# Designing a Nanobody Against a Roadblock/LAMTOR2 Domain Protein

The target is a Roadblock/LAMTOR2 domain-containing protein from Chlorobiales; the binder is a nanobody of 117 residues.

Target sequence: MRNFSEVISLFRGLPSVEGVLLIDSDGLTLVSSFSDKDAHIALSPTFHLLLDGMFKTLETIGESANQVCIVQDARVIFAIPVYDLILVVYSQKQYLAELQAKLHDTAAILQAIAKPNFQTT

Starting nanobody: QVQLQESGGGLVQPGGSLRLSCAASGSSVSRYPIGWYRQAPGKQRELVAAIYIWGSREYADSVKGRFTISRDNAKNTVYLQMNSLKPEDTAVYYCTAQSRAYNTQYWGQGTQVTVSS

Co-folded model of the target and the binder:
């Protein structure tokens, strides 16, 4: 685990952020900011199946996406694929421009930590 | 566990094209970041191209614009389309799959590409 637990702290300065998850390609949660009482808010393991289906379909037609945004009545859920991981951020609808800048910066940091080692070993 | 088998190598003239295939068995190519490496005699292996689980791609600077990595999940195969081939592309090409879950990297046996007139 290459400091994945620190991904939560990257959002500490953004009060609109309600939760942060880092999940792998099989839907296993590697990092969660949710307490046990709030665990029902976090998307189920089936969320990665939704993203996997969408990205594979896009790949079939020669397209891609950098980010998924799900708009609900009270919140917005962002999902950003990073290699074999998905960063999921739950946010209030306010301050979305500031959040998008933070998501971009956080994805870049996570890319540096999570990059698969294709080196000769 | 995934097993990888490369194919499609051969002798080609400069300016020609080849398509390499990396067929997987035992698991799906869609579950792994897949890379193509090459190694010329007396040189270190270098990463040529990679395709990640959700479709993003990377290329070495020396092959950008000439090589394209793609994936056909129905055939459980990753391809490397190599266009505008040059003598310096001569190498053994290997495909590899990385598993974060098992902290390991699976390798194929390699396929020879020779670019010569």
């Amino acid at each position: 685990m290459r400091n994945f637990s620190e991904v939560i702290s990257l959002f500490r300065g953004l009060p609109s952020v309600e939760g942060v998850l880092l999940i792998d390609s099989d839907g296993l949660t590697l990092v969660s900011s949710f307490s046990d009482k709030d665990a029902h808010i976090a998307l189920s393991p089936t969320f990665h199946l939704l993203l996997d289906g969408m990205f594979k379909t896009l790949e079939t037609i020669g397209e891609s996406a950098n980010q998924v945004c799900i708009v609900q009545d009270a919140r917005v859920i962002f999902a950003i694929p990073v290699y074999d991981l998905i960063l999921v951020v739950y946010s209030q609808k306010q301050y979305l421009a500031e959040l998008q800048a933070k998501l971009h910066d956080t994805a870049a940091i996570l890319q540096a930590i999570a990059k698969p080692n294709f080196q000769t070993t | 566990q995934v097993q990888l088998q490369e194919s499609g190598g051969g002798l080609v003239q400069p300016g020609g094209s080849l398509r390499l295939s990396c067929a997987a068995s035992g698991s799906s190519v869609s579950r792994y970041p897949i890379g193509w490496y090459r190694q010329a005699p007396g040189k270190q292996r270098e990463l040529v191209a990679a395709i990640y689980i959700w479709g993003s791609r990377e290329y070495a600077d020396s092959v950008k614009g000439r090589f394209t990595i793609s994936r056909d999940n129905a055939k459980n195969t990753v391809y490397l389309q190599m266009n505008s081939l040059k003598p310096e592309d001569t190498a053994v090409y290997y495909c590899t799959a990385q598993s974060r879950a098992y902290n390991t990297q699976y390798w194929g046996q390699g396929t020879q590409v020779t670019v010569s007139s």

Both chains are numbered sequentially from the first residue shown, so the nanobody numbers do not follow an antibody scheme. Every structure and outcome below came from a structure prediction model, and none has been tested by experiment.

The modelled site on the target combined three surfaces: a helix carrying D52, F55, K56 and E59; a neighboring patch formed by P81, Y83, D84, L85 and I86; and the tail, where P116 and F118 stood out. The nanobody's CDR2 lay across all three. Its Y52 packed against Y83, P116 and F118, its I53 against S25 and D84, and its W54 against S25, D52, F55, P81 and I86. Charged pairs sat around these contacts: nanobody E58 with target K115, R71 with E59, and R100 with D84.

In each trial, one change was made to the best design so far, called the template.

## 1. Y52→R

In CDR2, the template's Y52 packed its aromatic ring against Y83, P116 and F118 of the target. The change put a long, positively charged side chain there. R52 is predicted to bind worse, so the template stayed as it was. The model could not place the arginine with confidence. A likely reason is that arginine has no aromatic ring to offer this largely aromatic and nonpolar surface, and its charge would sit close to target K115.

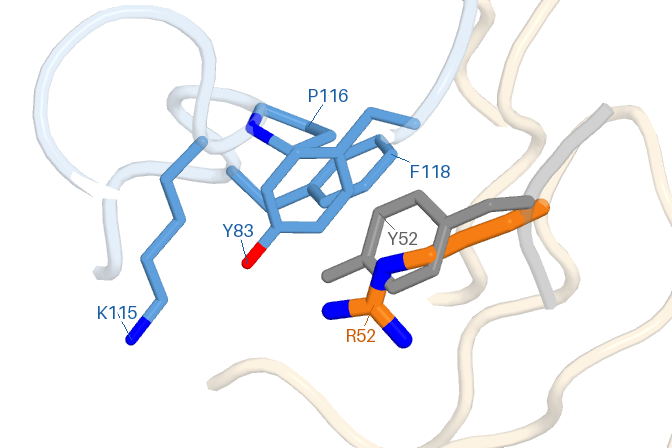
Close-up of Y52→R with target residues Y83, K115, P116 and F118; the old side chain is gray, the new one orange and the target's residues blue. Dashes in these pictures mark polar contacts in a single prediction; only those that persist from model to model count as bonds in the text.

## 2. A50→P

A50, also in CDR2, made a small nonpolar contact with target F118. Proline is somewhat larger and more rigid. The model saw no real difference in binding, and the template was kept. P50 still packed against F118, while nanobody Q105 gained packing on Q119 and a side-chain hydrogen bond to that residue's backbone. The unchanged F118 contact fits the neutral result, although the gains at Q105 brought no visible benefit.

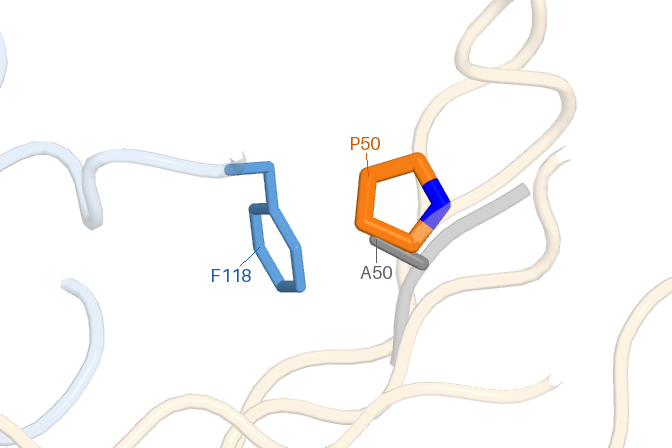
Close-up of A50→P with target residue F118.

## 3. S30→T

In CDR1, S30 formed a hydrogen bond with K56 on the target helix. Threonine keeps the hydroxyl and adds a methyl group. This change is expected neither to help nor to hurt, and S30 remained in the template. T30 packed on K56 and bonded to it through its backbone, but nanobody I53 lost its packing on S25. The two side chains are chemically similar, which may be why so little changed.

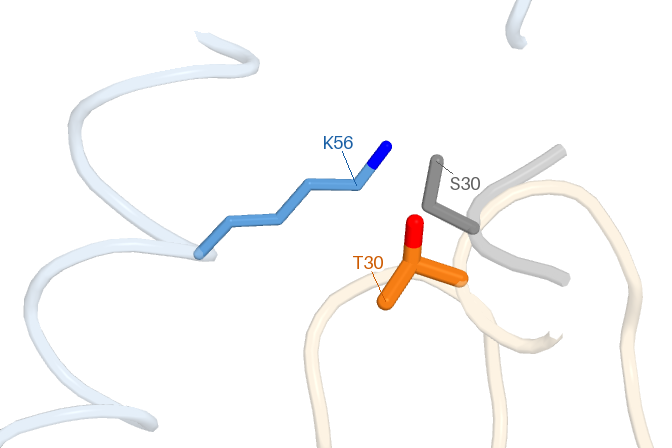
Close-up of S30→T with target residue K56.

## 4. I53→Y

I53 packed against S25 and D84 of the target. Tyrosine brought a large ring and a hydroxyl to this CDR2 position. In silico it performed on a par with the template, which did not change. Y53 made many contacts: packing on S25, D52 and D84, side-chain hydrogen bonds to D52 and to the backbone of S25, and a backbone hydrogen bond to K56. Elsewhere, Y37 lost packing on Q119 and R100 lost packing on A114. Those losses may have offset the gains.

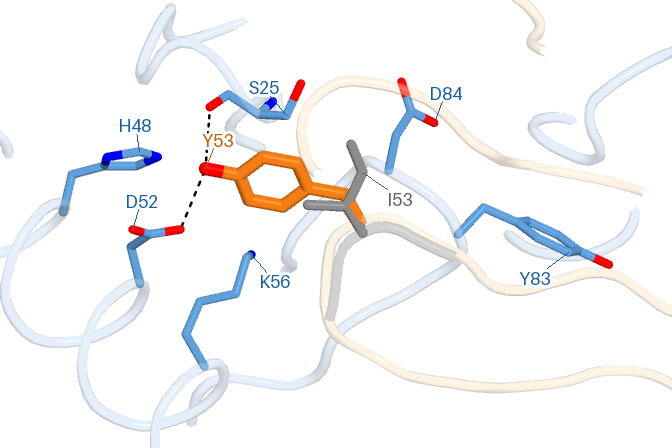
Close-up of I53→Y with target residues S25, H48, D52, K56, Y83 and D84.

## 5. R100→N

In CDR3, R100 formed a salt bridge with D84, packed on D84, L85 and A114, and hydrogen-bonded to the backbone of A114 through its side chain. Asparagine is shorter and uncharged. N100 is a poorer predicted binder, so R100 was retained. The model gave the new side chain no confident position. Asparagine cannot form a salt bridge with D84, and that loss probably contributed.

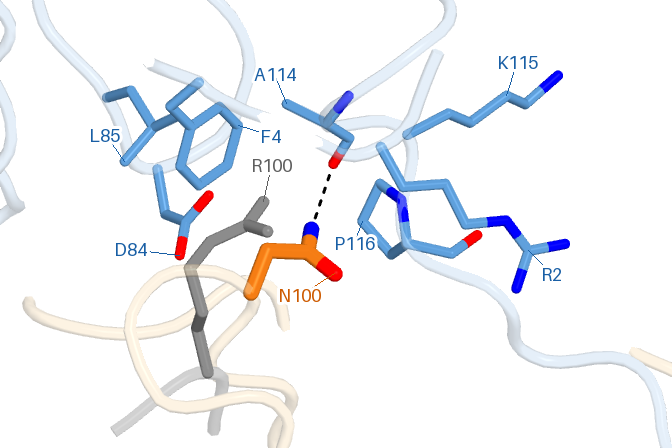
Close-up of R100→N with target residues R2, F4, D84, L85, A114, K115 and P116.

## 6. R57→H

R57, at the edge of CDR2, made only slight contact with target E59. Histidine is smaller and carries less positive charge at neutral pH. The change left predicted binding essentially level, and the template was unaltered. H57 had no lasting contact with the target. Since the arginine had contributed so little, its removal probably cost little.

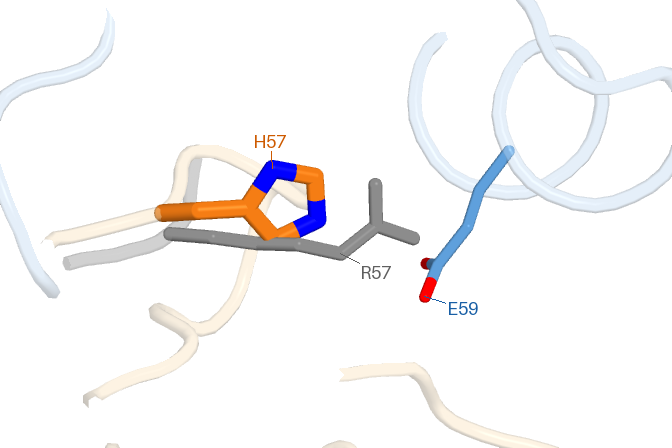
Close-up of R57→H with target residue E59.

## 7. I53→V

This change returned to I53 and its packing on S25 and D84. Valine is also branched and nonpolar, but one carbon smaller. V53 is predicted to bind much better, and it was carried forward in the new template. It kept both packing contacts and added backbone hydrogen bonds to K56 and to the backbone of Y83. The backbone of R31 also bonded to S25, and W107 packed on T120, while Y37 lost packing on Q119 and R100 lost packing on D84. The smaller side chain may have let the loop sit closer, though the contacts do not prove it.

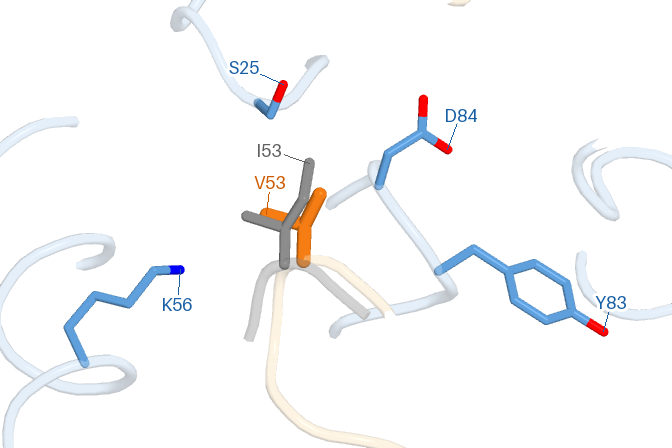
Close-up of I53→V with target residues S25, K56, Y83 and D84.

## 8. V53→M

V53 now packed on S25 and D84, with backbone hydrogen bonds to K56 and Y83. Methionine is nonpolar too, but longer, flexible and unbranched. The change is predicted to destabilize the complex severely, so V53 stayed. No confident placement emerged for M53. Its flexibility may suit this spot poorly; size alone is not a sufficient explanation, because the larger tyrosine had matched isoleucine here.

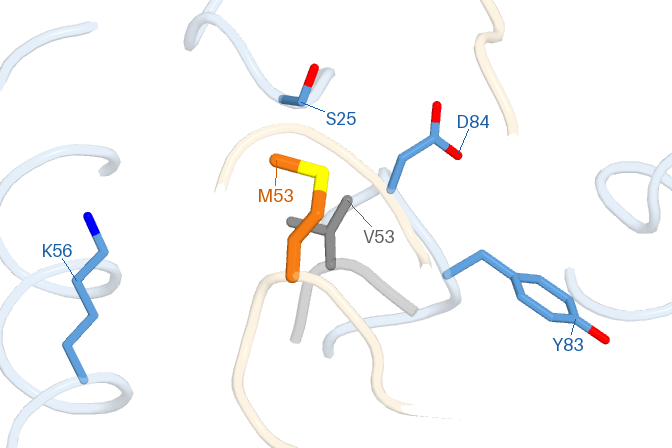
Close-up of V53→M with target residues S25, K56, Y83 and D84.

## 9. Y52→S

Y52 still packed on Y83, P116 and F118. Serine is small and polar, with no ring. S52 underperformed the template by a wide margin in silico, and Y52 was kept. Only the packing on Y83 survived. Nanobody P33 moved from P116 and F118 to Y83, and R31 lost its backbone bond to S25; new contacts from Y37 to the backbone of P116 and from L47 to K115 did not make up for this. The missing aromatic surface is the likeliest cause.

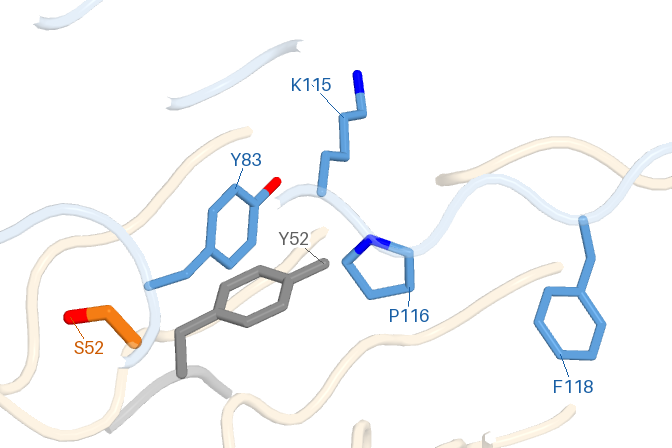
Close-up of Y52→S with target residues Y83, K115, P116 and F118.

## 10. I34→L

I34, in CDR1, only grazed target F118. Leucine has the same number of carbons, branched differently. Predicted binding was about equal, and the template remained in place. L34 touched F118 just as lightly. Nanobody L47 and A50 lost their packing on F118, while R100 gained packing on D84. The near-identical chemistry of the two residues fits the result.

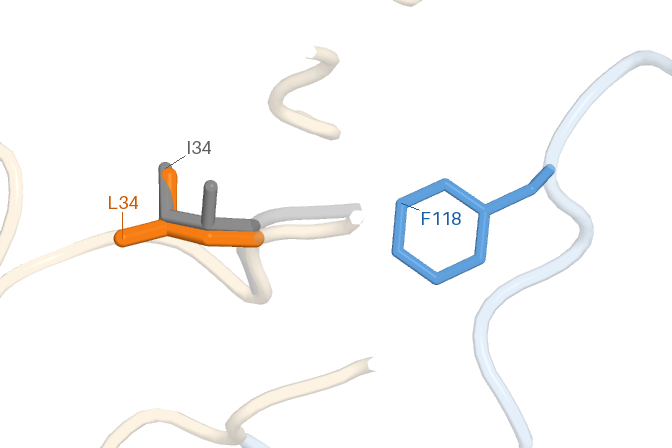
Close-up of I34→L with target residue F118.

## 11. R31→Y

R31, in CDR1, reached S25 with two hydrogen bonds, one from its backbone and one from its side chain to the backbone of S25. Tyrosine replaced the charged chain with an aromatic ring. The change is expected to hurt, and R31 was retained. Y31 had only a faint contact with S25. Packing on F118 by L47 and A50 also disappeared, although R100 gained packing on D84. Losing hydrogen bonds without replacing them may explain the decline.

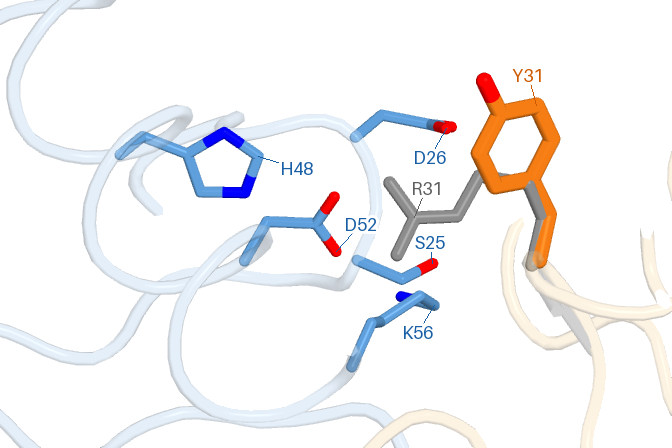
Close-up of R31→Y with target residues S25, D26, H48, D52 and K56.

## 12. W54→Y

In the template, W54 packed on D52, F55, P81, D84, L85 and I86, and its side chain hydrogen-bonded to the backbone of L85. Tyrosine has a smaller ring and a hydroxyl. Y54 outperformed W54 in silico by a clear margin and joined V53 in the template. It bonded to D52, packed on K56 as well as most of the earlier residues, and formed a backbone-to-backbone hydrogen bond with Y83. S30 also gained a backbone bond to K56. The new polar contact with D52 plausibly helped.

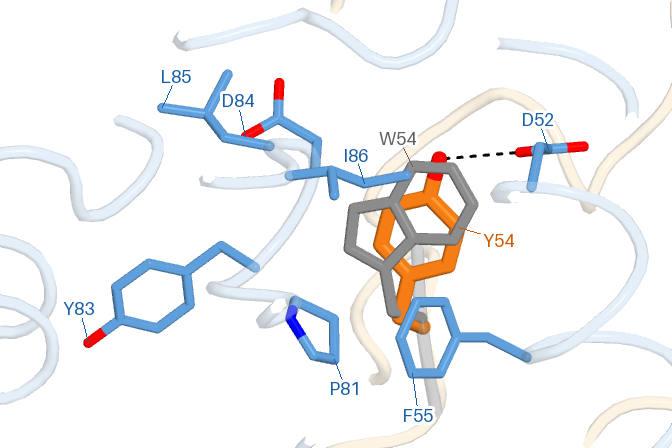
Close-up of W54→Y with target residues D52, F55, P81, Y83, D84, L85 and I86.

## 13. Y54→F

Y54 combined ring packing with its hydrogen bond to D52. Phenylalanine is the same side chain without the hydroxyl. F54 is predicted to bind far worse, so Y54 stayed. The ring still packed on D52, F55, P81, D84, L85 and I86, but the bonds to D52 and Y83 were gone, as was the packing on K56. Because the hydroxyl is the only group removed, its loss is the probable root of the drop.

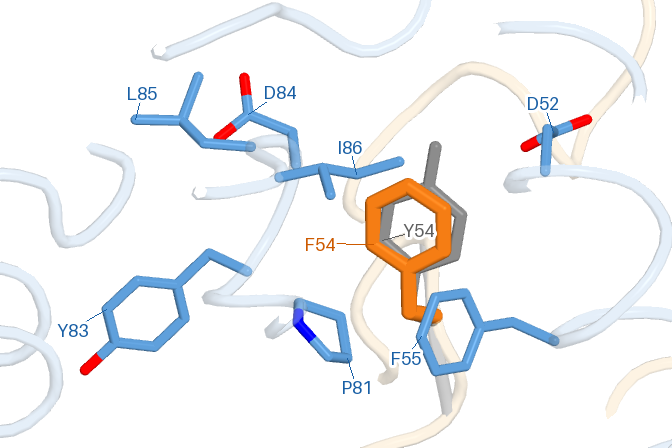
Close-up of Y54→F with target residues D52, F55, P81, Y83, D84, L85 and I86.

## 14. Q105→L

In CDR3, Q105 packed on F118 and Q119 and hydrogen-bonded to the backbone of Q119 through its side chain. Leucine is similar in size but nonpolar. The model rated the two designs as equivalent, and Q105 remained. L105 kept its packing on F118 but lost the Q119 contacts, and nanobody T96 no longer packed on F118. The retained nonpolar contact may have been enough.

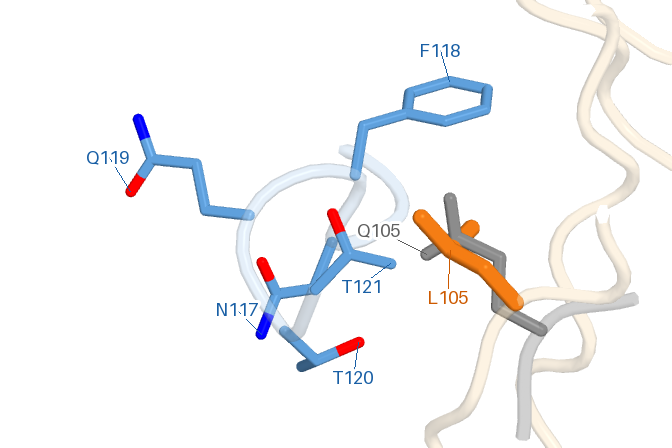
Close-up of Q105→L with target residues N117, F118, Q119, T120 and T121.

## 15. R31→N

In the current template, R31 held S25 through a backbone hydrogen bond. Asparagine is shorter and neutral, but still polar. The change made no appreciable difference to predicted binding, and the template kept R31. N31 gave up the bond to S25 and formed one to K56, while Y54 gained packing on L85. One polar contact may simply have stood in for another.

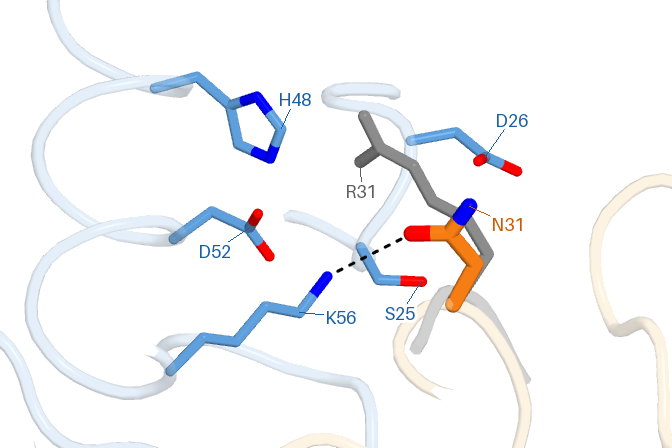
Close-up of R31→N with target residues S25, D26, H48, D52 and K56.

## 16. Y52→L

Y52 was still packed on Y83, P116 and F118. Leucine is nonpolar but has no aromatic ring. L52 is a far poorer predicted binder, and Y52 was kept. It packed on Y83 alone. P33 lost F118, V53 lost S25, and Y54 lost its backbone bond to Y83. Greasiness alone, it seems, could not replace the broad, flat ring.

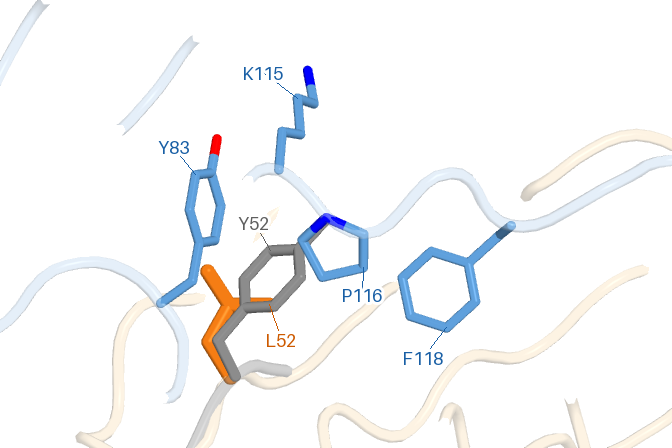
Close-up of Y52→L with target residues Y83, K115, P116 and F118.

## The best design

The best design carried two changes from the start, I53→V and W54→Y, and is predicted to bind far better than the starting nanobody. Its modelled interface is only moderately certain.

Best nanobody: QVQLQESGGGLVQPGGSLRLSCAASGSSVSRYPIGWYRQAPGKQRELVAAIYVYGSREYADSVKGRFTISRDNAKNTVYLQMNSLKPEDTAVYYCTAQSRAYNTQYWGQGTQVTVSS

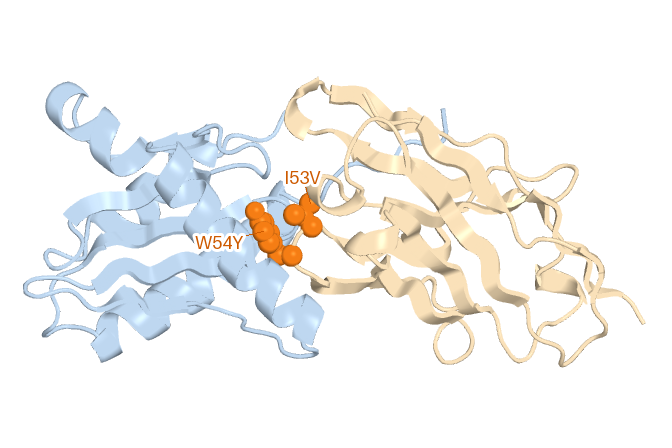
The whole final complex, with the target pale blue, the binder pale orange and the side chains that differ from the start shown as orange spheres.

## What this target wants from a binder

The predictions favor a nanobody whose CDR2 carries the center of the interface. Position 52 calls for tyrosine, to cover Y83, P116 and F118: arginine, serine and leucine all fared worse, so neither charge, small polarity nor plain greasiness was a substitute.

Position 53 favors valine beside S25 and D84. Isoleucine and tyrosine were weaker but equal to each other, and methionine was strongly disfavored, so no simple rule about size holds.

Position 54 favors an aromatic ring with a hydroxyl, which can pack near F55, P81 and I86 while bonding to D52. Tryptophan was weaker, and phenylalanine much weaker.

In CDR3, a positive side chain at position 100 suits D84, though asparagine was the only alternative tried. At position 31, asparagine matched arginine but tyrosine did not; those two trials used different templates, so the comparison is loose.

Positions 30, 34, 50, 57 and 105 tolerated the single change tried at each. Contacts such as E58 with K115, R71 with E59, and Y37 with the tail look sensible in the model, but they were never varied, so their importance remains open. The predictions also warn against counting contacts: tyrosine at position 53 added several and gained nothing.